# Nanobody mutations against a LysR family transcriptional regulator, one step at a time

The target is a LysR family transcriptional regulator from Bacillales, and the sequence shown may be one domain of it.

Target: MEIKWLKTFIIAASYENFRQASEDLFLTQPAVSKHIQRLQQELGAELFKKKGKHIALTEAGRFFLPHAQKMVRAYEEGVGNFKLWKQGYNRKLTISES

Starting nanobody, the first baseline: QVQLQESGGGLVQAGGSLRLSCAASGSIFEELNIGWYRQAPGKLRELVAAIDTDDDTMYADSVKGRFTISRDNAKNTVYLQMNSLKAEDTAVYYCNARLVIDVRLAKYWGQGTQVTVSS

A model of the two together, with the target as the first chain:
């Protein structure tokens, strides 16, 4: 499971429109569809359905959306906290003159 | 936060070539989708080309076959190779990055670089 698939899902869910999501993400529409398909394969469920000429979240999609958001925030927080720890660690190993 | 710096603009004769560079700093470059916009005097800013993190590309019809976008992750840089330049390609070219952060889409702009194509 890749963070970029989760990010694509979150943005696509907010627009309920793959074309608009692709334009804002600088992705082709096939790339957006591929990310969603990969995510759905991993979860074993459809996250979107057609609703007229638009898309809508399925019940599984509505359930997963807040979890996808938590996963992305946890990823970003973890990477961010590691960078801060690494800066502190590097300061302990090396002392530079100001 | 992402900072973008364009370079490579200038004056070139019609039929000539230029390569623009967009160097990114301050963030994880590998997570950025990056595009080039241009704006000629008195016209709206238009998307010229974009490249995603899988190196899939898109182009405006007006530049298809003449321009090539590419990325070099080792240098944190995206390039726009512009061949067979025409007077109508004269514009300020802007680099733009897209990043999904904190469940929102962030957009970052460079300062722009002038491309002038003389006949």
């Amino acid at each position: 499971m890749e963070i970029k698939w989760l990010k694509t899902f979150i943005i696509a869910a907010s627009y309920e429109n793959f074309r608009q999501a692709s334009e804002d993400l600088f992705l082709t529409q096939p790339a957006v569809s591929k990310h969603i398909q990969r995510l759905q394969q991993e979860l074993g469920a459809e996250l979107f359905k057609k609703k007229g000429k638009h898309i809508a979240l399925t019940e599984a999609g509505r359930f997963f959306l807040p979890h996808a958001q938590k996963m992305v925030r946890a990823y970003e927080e973890g990477v961010g906290n590691f960078k801060l720890w690494k800066q502190g660690y590097n300061r302990k190993l090396t002392i530079s003159e100001s | 936060q992402v900072q973008l710096q364009e370079s490579g603009g200038g004056l070139v004769q019609a039929g000539g070539s230029l390569r623009l560079s967009c160097a990114a700093s301050g963030s994880i470059f590998e997570e950025l989708n990056i595009g080039w916009y241009r704006q000629a005097p008195g016209k709206l800013r238009e998307l010229v080309a974009a490249i995603d993190t899988d190196d899939d590309t898109m182009y405006a019809d007006s530049v298809k076959g003449r321009f090539t976008i590419s990325r070099d992750n080792a240098k944190n840089t995206v390039y726009l190779q512009m061949n067979s330049l025409k007077a109508e390609d004269t514009a300020v070219y802007y680099c733009n990055a897209r990043l999904v952060i904190d469940v929102r889409l962030a957009k970052y702009w460079g300062q722009g670089t002038q491309v002038t194509v003389s006949s």

Every structure and effect below is computed by a prediction model, not measured, and may not reflect real binding. Residues are numbered sequentially along each chain.

## Step 1: D56I and V100Y

Two mutations go in together. Asp56, in CDR2, has no steady contact with the target. Val100, in CDR3, makes a backbone hydrogen bond to the target's Lys7 and packs against Lys7 and Ile11.

The D56I/V100Y variant is thought to leave this binder far less able to bind the target, so the baseline stays as it is. The model can't settle on a placement for either new side chain. Tyrosine is much larger than valine, so it may not fit beside Lys7 and Ile11, but the pair doesn't show which mutation does the harm.

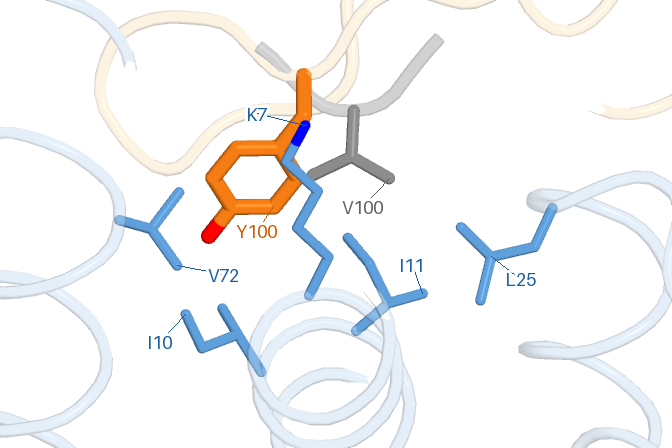
V100Y in close-up, with the old side chain in gray, the new one in orange and the target's Lys7, Ile10, Ile11, Leu25 and Val72 in blue. In every panel, a dashed line is a polar contact in that particular model; the discussion ignores those that don't recur across predictions.

## Step 2: D52L, T53L and R98H

In CDR2, Asp52 packs against the target's Leu27, while Thr53 only grazes Lys4. In CDR3, Arg98 uses its side chain to hydrogen-bond the backbone of the target's Asp24, and it also lies against Phe26.

Taken together, the three mutations may well make the nanobody bind the target far less tightly than the baseline, by the model's estimate. The baseline is unchanged. None of the three new side chains gets a reliable position. Histidine is shorter than arginine and mostly uncharged, so it probably replaces Arg98 poorly next to Asp24. The two leucines could share the blame.

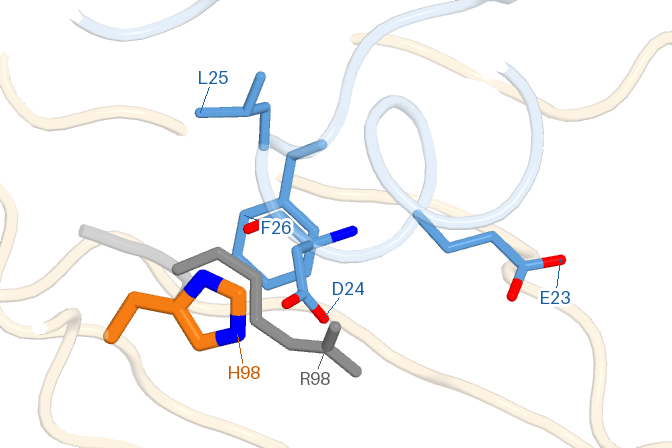
R98H in close-up, with the target's Glu23, Asp24, Leu25 and Phe26.

## Step 3: N96S

This is a single mutation in CDR3. Asn96 packs against the target's Phe26.

The thing to know about N96S is that it is predicted to weaken the interaction with the target, by a clear margin though not a drastic one. The baseline keeps Asn96. The model gives no dependable position for Ser96, so there are no new contacts to compare, and the old ones don't explain the loss by themselves.

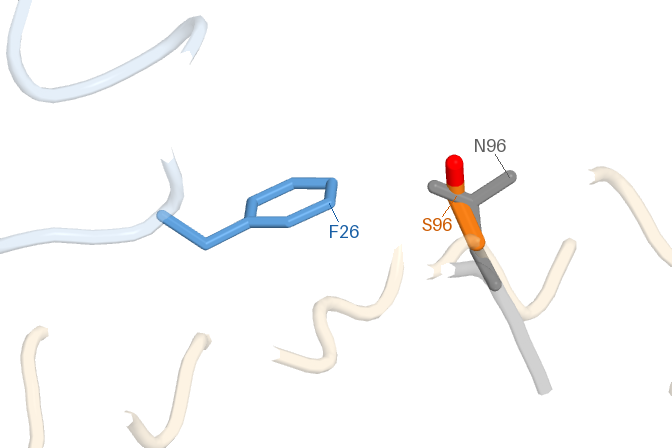
N96S in close-up, with the target's Phe26.

## Step 4: N33I, D52Y and M58V

Asn33, in CDR1, hydrogen-bonds through its side chain to the backbone of the target's Leu25 and packs on Phe26. Asp52, in CDR2, sits against Leu27. Met58, also in CDR2, covers Phe26, Leu27 and Thr28.

With N33I, D52Y and M58V in place, the binder likely ranks far below the baseline, which carries on untouched. The model is unsure where any of the three new side chains goes. One plausible factor is that isoleucine can't make the side-chain hydrogen bond that Asn33 made. With three positions changed at once, that remains a guess.

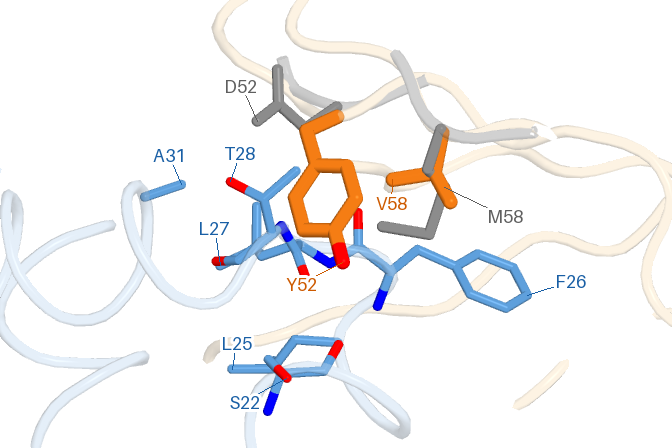
M58V and D52Y in close-up, the variant laid onto the earlier design's pose, with the target's Ser22, Leu25, Phe26, Leu27, Thr28 and Ala31.

## Step 5: I101V

Ile101 is in CDR3, at the edge of the contact area, where it only brushes the target's Glu76.

Variant I101V is annotated, on prediction alone, as affinity-preserving: it comes out about level with the baseline, which keeps Ile101. Val101 has the same light contact with Glu76. That makes sense, since valine is also a greasy, branched side chain, just slightly smaller, and little depended on this position to begin with.

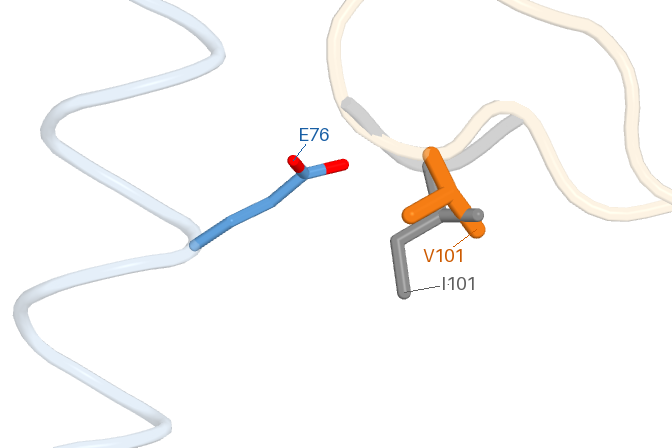
I101V in close-up, with the target's Glu76.

## Step 6: D52A and D102N

Asp52, in CDR2, packs against the target's Leu27. Asp102, in CDR3, makes a backbone hydrogen bond to the target's Glu76.

The D52A/D102N variant is thought to leave this binder better able to bind the target, so both mutations are carried into the new baseline. Ala52 now touches Phe26 and Leu27 only lightly, while Asn102 keeps the backbone bond to Glu76. Asparagine has no negative charge, so D102N may ease repulsion with Glu76. The two mutations weren't separated, so neither can claim the gain.

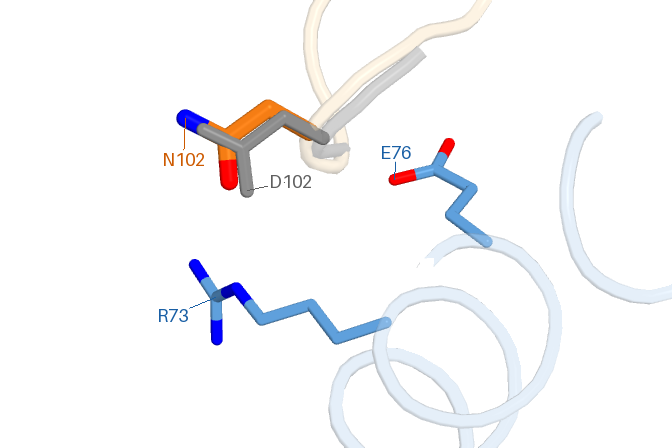
D102N in close-up, with the target's Arg73 and Glu76.

## Step 7: G35L and D56Y

Gly35, in CDR1, lies close to the target's Phe26 but barely touches it. Asp56, in CDR2, now has faint contacts with Thr28 and Ala31.

As a pair, G35L and D56Y may well bind the target far less tightly than the baseline, according to the model. Neither is kept. The new side chains have no well-defined positions. Glycine has no side chain at all, so leucine adds real bulk near Phe26 and may crowd it. Tyr56 could also contribute.

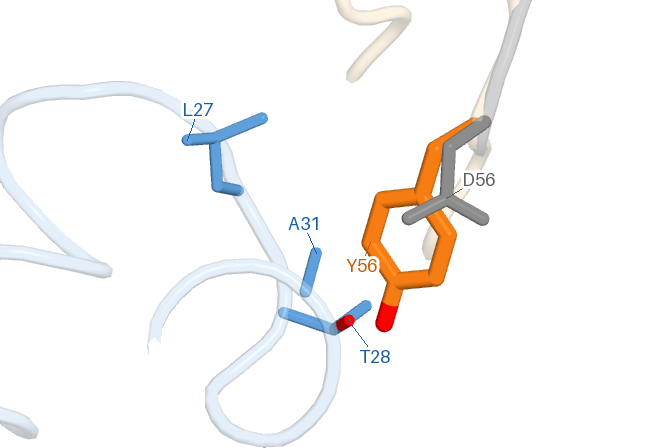
D56Y in close-up, the variant laid onto the earlier design's pose, with the target's Leu27, Thr28 and Ala31.

## Step 8: N33S, R98I and I101E

Asn33 still bonds through its side chain to the backbone of the target's Leu25 and packs on Phe26. Arg98 has a side-chain bond to the backbone of Asp24, a salt bridge with that same residue, and packing on Phe26. Ile101 grazes Glu76.

The thing to know about this trio is that it is predicted to weaken the interaction with the target severely. The baseline doesn't move. No confident arrangement comes back for the mutated residues. Isoleucine has neither the charge nor the hydrogen-bonding groups that arginine offers Asp24, which is a likely part of the problem, though the other two mutations muddy the picture.

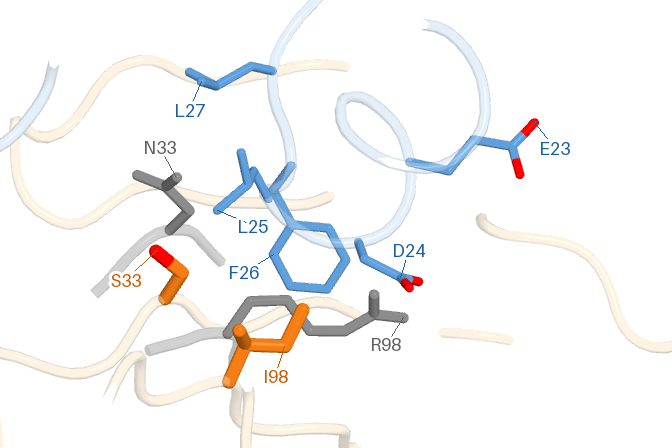
R98I and N33S in close-up, with the target's Glu23, Asp24, Leu25, Phe26 and Leu27.

## Step 9: G35N, M58Y and N96S

All three positions are near the target's Phe26. Gly35 barely reaches it, while Met58 and Asn96 both pack on it.

With G35N, M58Y and N96S together, the binder likely ranks far below the baseline, so none of them is adopted. The model can't place the new side chains with any certainty. Asparagine at 35 and tyrosine at 58 are both bulkier than what they replace, so crowding around Phe26 is a reasonable suspicion. The step can't say how much each mutation matters.

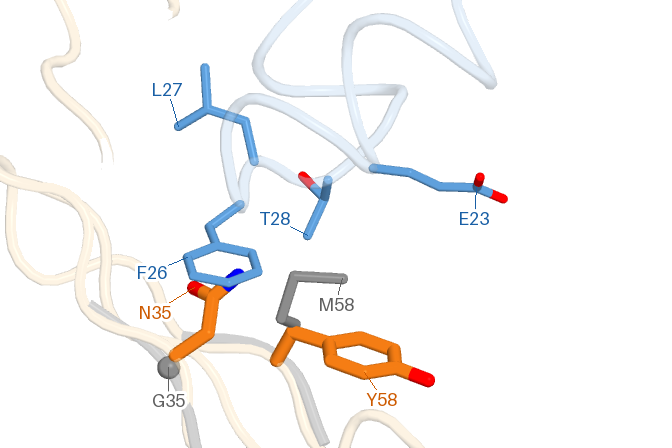
M58Y and G35N in close-up, the variant laid onto the earlier design's pose, with the target's Glu23, Phe26, Leu27 and Thr28.

## Step 10: N96S

Here is the mutation from Step 3 again, alone, but on a baseline that now has Ala52 and Asn102. Asn96 packs on the target's Phe26, as before.

Variant N96S is annotated, again by prediction, as affinity-enhancing, and it joins the baseline. Ser96 still packs on Phe26. Elsewhere, Arg98 gains packing on the target's Leu25 but loses its salt bridge with Asp24, and the binder's Glu31 loses its salt bridge with Lys7. Those contacts don't explain a gain. The reversal from Step 3 suggests that the effect of this mutation depends on the rest of the binder.

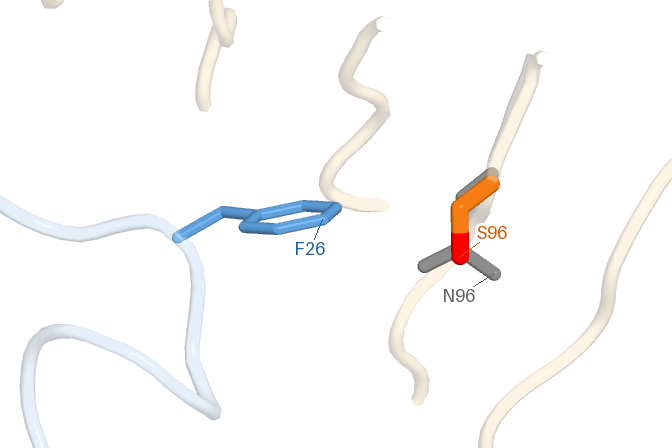
N96S in close-up, with the target's Phe26.

## Step 11: N33Y and A50Y

Asn33 makes its side-chain bond to the backbone of the target's Leu25 and packs on Phe26. Ala50, in CDR2, is a small residue packed against the same Phe26.

The N33Y/A50Y variant is thought to leave this binder far less able to bind the target, and the baseline stands. Oddly, the new residues touch more. Tyr33 packs on Phe26 and Leu27, and Tyr50 packs on Phe26, Leu27 and Thr28 while its side chain bonds to the backbone of Leu27. But the bond from position 33 to Leu25 is gone, and Met58 no longer packs on Phe26. Two large rings may simply take up room that the other residues need.

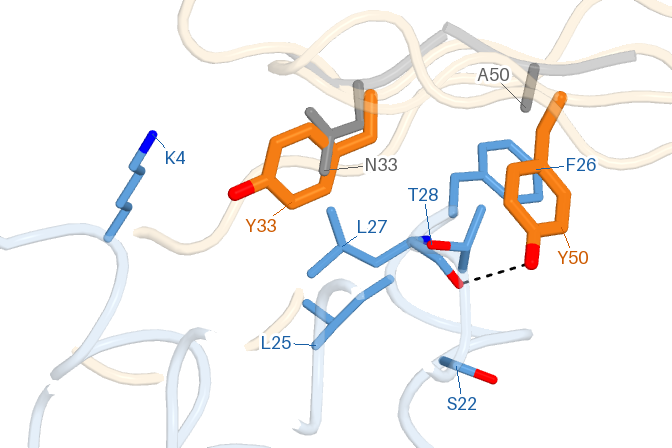
N33Y and A50Y in close-up, with the target's Lys4, Ser22, Leu25, Phe26, Leu27 and Thr28.

## Step 12: R98G and K107S

Both residues are in CDR3, and both deal with the target's Asp24. Arg98 bonds through its side chain to the Asp24 backbone and packs on Asp24, Leu25 and Phe26. Lys107 packs on Asp24 and forms a salt bridge with it.

As a double mutant, R98G/K107S may well bind the target far less tightly than the baseline, the model suggests, and it is dropped. Neither new residue has a trustworthy position. The pair removes two positive charges from around a negative Asp24, which probably costs attraction there. How the loss divides between them is unknown.

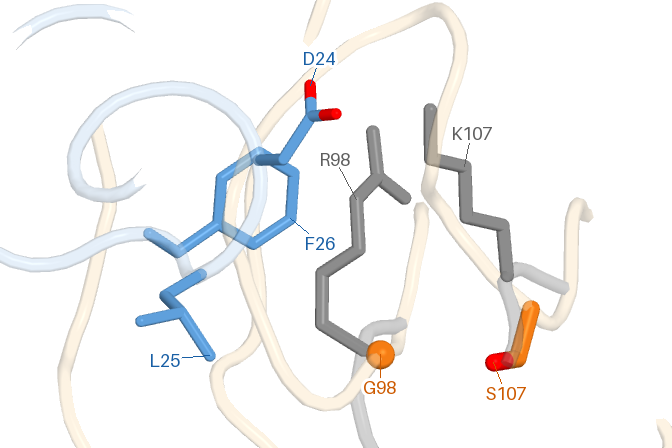
R98G and K107S in close-up, the variant laid onto the earlier design's pose, with the target's Asp24, Leu25 and Phe26.

## Step 13: I28V, T57A and V103A

Ile28, in CDR1, has no steady contact with the target. Thr57, in CDR2, lightly touches the target's Thr28. Val103, in CDR3, packs on Ile10, Gln69, Val72 and Arg73.

The thing to know about this set is that it is predicted to strengthen the interaction with the target, and all three mutations enter the baseline. Val28 still has no steady contact, and Ala57 keeps the faint touch on Thr28. Ala103 packs on Ile10 and Gln69 only. So the visible contacts shrink while the prediction improves. The contacts don't account for that, and the step doesn't show which mutation helps.

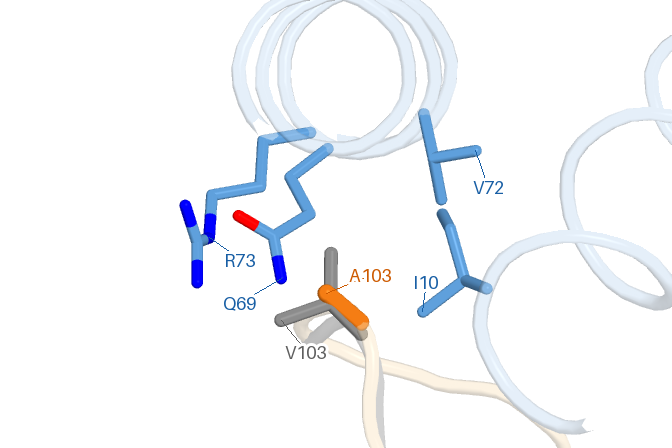
V103A in close-up, with the target's Ile10, Gln69, Val72 and Arg73.

## Step 14: G35S and S96N

Gly35 has its usual slight contact with the target's Phe26, and Ser96 packs on that residue. S96N restores the residue the starting design had.

With G35S and S96N, the binder likely ranks far below the baseline, so Gly35 and Ser96 both stay. The model finds no firm position for either replacement. Even serine, a small side chain, adds atoms where glycine has none, and that may be too much this close to Phe26. S96N may add to the loss.

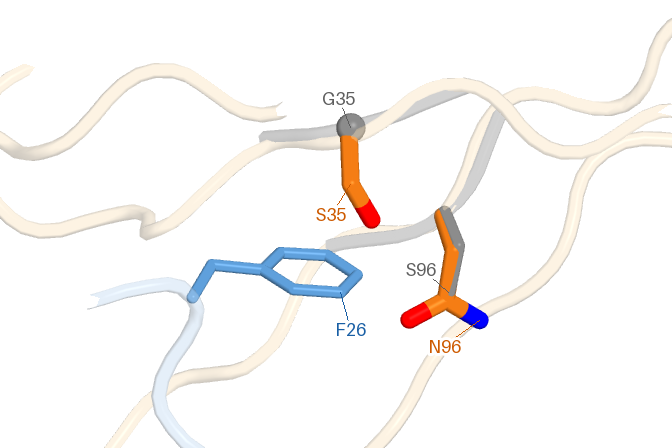
S96N and G35S in close-up, the variant laid onto the earlier design's pose, with the target's Phe26.

## Step 15: V28T, S96N and I101T

Val28 has no steady contact, Ser96 packs on the target's Phe26, and Ile101 brushes Glu76.

This triple variant is annotated as affinity-lowering, a predicted loss that is plain but not extreme. The baseline is kept. Thr28 now lightly touches the target's Lys83, Asn96 still packs on Phe26, and Thr101 still grazes Glu76. Arg98 regains its salt bridge with Asp24 but gives up its packing on Leu25. The contacts don't settle the cause. The result does fit Step 10, where serine at 96 did better than asparagine, but two other mutations came along.

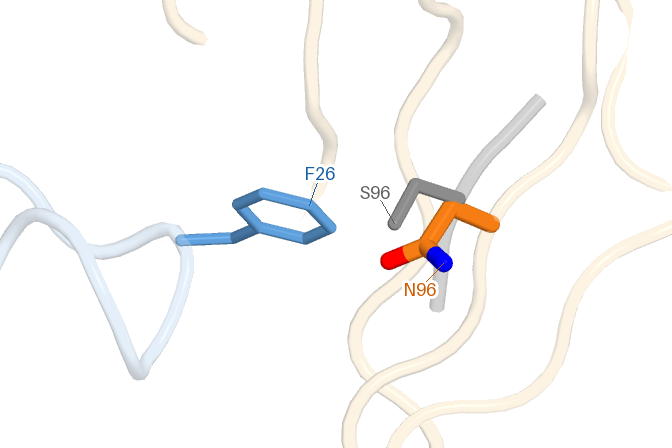
S96N in close-up, with the target's Phe26.

## Step 16: I34V, G35I and D54G

Ile34 and Gly35, neighbors in CDR1, each make slight contact with the target's Phe26. Asp54, in CDR2, is only loosely in touch with Lys4.

The I34V/G35I/D54G variant is thought to leave this binder far less able to bind the target, and nothing is carried forward. The model is not confident about where the mutated residues sit. Isoleucine puts a branched, bulky side chain where glycine had none, so crowding is again the simplest suspicion. The other two changes can't be ruled out.

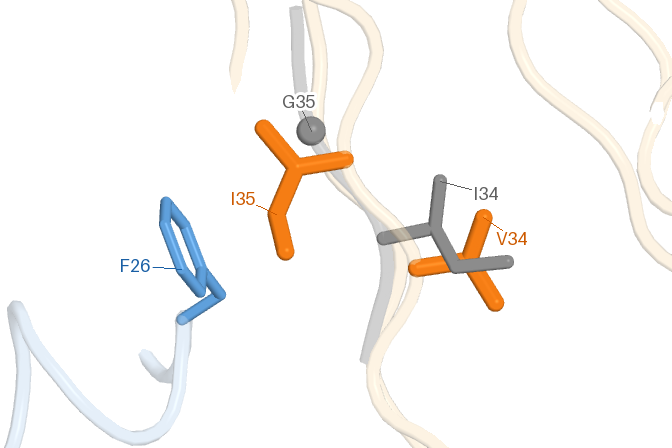
G35I and I34V in close-up, with the target's Phe26.

## Step 17: A50F, D56S and N102K

Ala50 packs on the target's Phe26. Asp56 now makes a hydrogen bond to Thr28, and Asn102 has its backbone bond to Glu76.

Combined, these mutations may well bind the target far less tightly than the baseline, on the model's reckoning, so the baseline remains. The whole pose shifts. Phe50 packs on Phe26 and Leu27, Ser56 barely meets Thr28, and the backbone at Lys102 bonds to Lys7 instead of Glu76. Asn33 now bonds to the Phe26 backbone, Leu47 packs on Glu23, and Arg98 forms a salt bridge with Asp24. In exchange, Met58 and Arg98 come off Phe26, and Val100 comes off Lys7. The bulk of phenylalanine at 50 may help push the binder out of place, but this step doesn't isolate it.

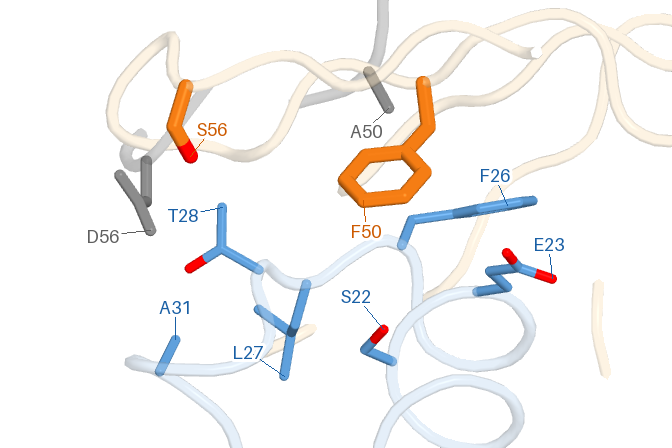
A50F and D56S in close-up, with the target's Ser22, Glu23, Phe26, Leu27, Thr28 and Ala31.

## Step 18: A52D and K107R

Ala52 lightly touches the target's Phe26 and Leu27. Lys107 packs on Asp24 and holds a salt bridge with it. A52D restores the starting residue.

The thing to know about A52D with K107R is that the pair is predicted to leave the interaction with the target about as it was, so the baseline isn't replaced. Asp52 packs on Leu27. Arg107 keeps the salt bridge with Asp24 and adds a hydrogen bond to Tyr15. The binder's Asp54 gains a salt bridge with Lys4, while Asp56 loses its bond to Thr28. Arginine keeps the positive charge of lysine, which probably helps explain why so little changes.

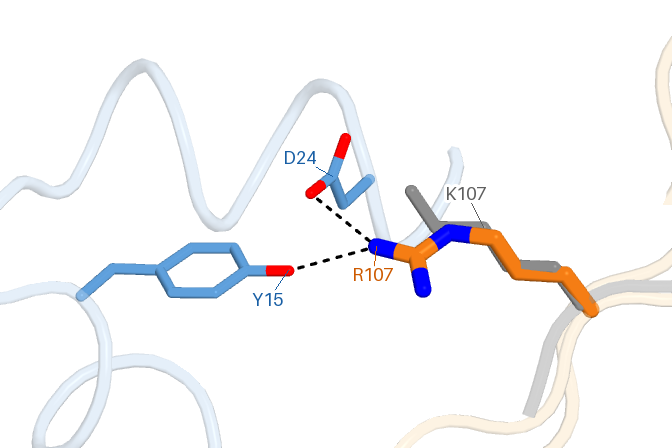
K107R in close-up, with the target's Tyr15 and Asp24.

## The final design

The best design overall is the one from Step 13. It carries I28V, D52A, T57A, N96S, D102N and V103A, and it is predicted to bind far better than the starting nanobody.

Final nanobody: QVQLQESGGGLVQAGGSLRLSCAASGSVFEELNIGWYRQAPGKLRELVAAIATDDDAMYADSVKGRFTISRDNAKNTVYLQMNSLKAEDTAVYYCSARLVINARLAKYWGQGTQVTVSS

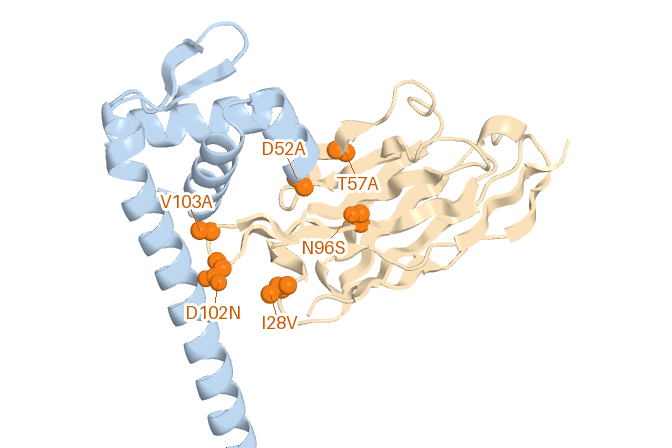
The whole final complex, with the target in pale blue, the binder in pale orange and the side chains that differ from the start as orange spheres.

## What this target wants from a binder

The predictions favor a binder built around the target's Phe26. Asn33, Tyr37, Leu47, Ala50, Met58, Ser96 and Arg98 all pack on it. Position 50 seems to want a small residue, since both variants with a large aromatic there lost badly. Position 35 looks best left as glycine: leucine, asparagine, serine and isoleucine all appeared in heavily losing sets, though never alone.

Next to Phe26, the target's Asp24 favors positive charge. Arg98 is worth keeping, as histidine, isoleucine and glycine all came with large losses. Position 107 appears to accept lysine or arginine. Asn33 offers a side chain that can bond to the Leu25 backbone, and isoleucine, serine and tyrosine all fared badly there in combination.

On the other side of the site, Val100 suits Lys7 and Ile11, while Ala103 is enough against Ile10 and Gln69. Near Glu76, an uncharged asparagine at 102 is a sensible choice, and valine can stand in for isoleucine at 101.

Some preferences are softer. Serine at 96 is favored in the improved binder but not in the original one. Position 52 tolerates alanine or aspartate, while leucine and tyrosine appeared only in losing sets. Met58 and Asp56 are safest unchanged, though their replacements were never tested alone.

Above all, avoid adding bulk around Phe26 or removing positive charge near Asp24. More contacts did not reliably mean a better prediction here.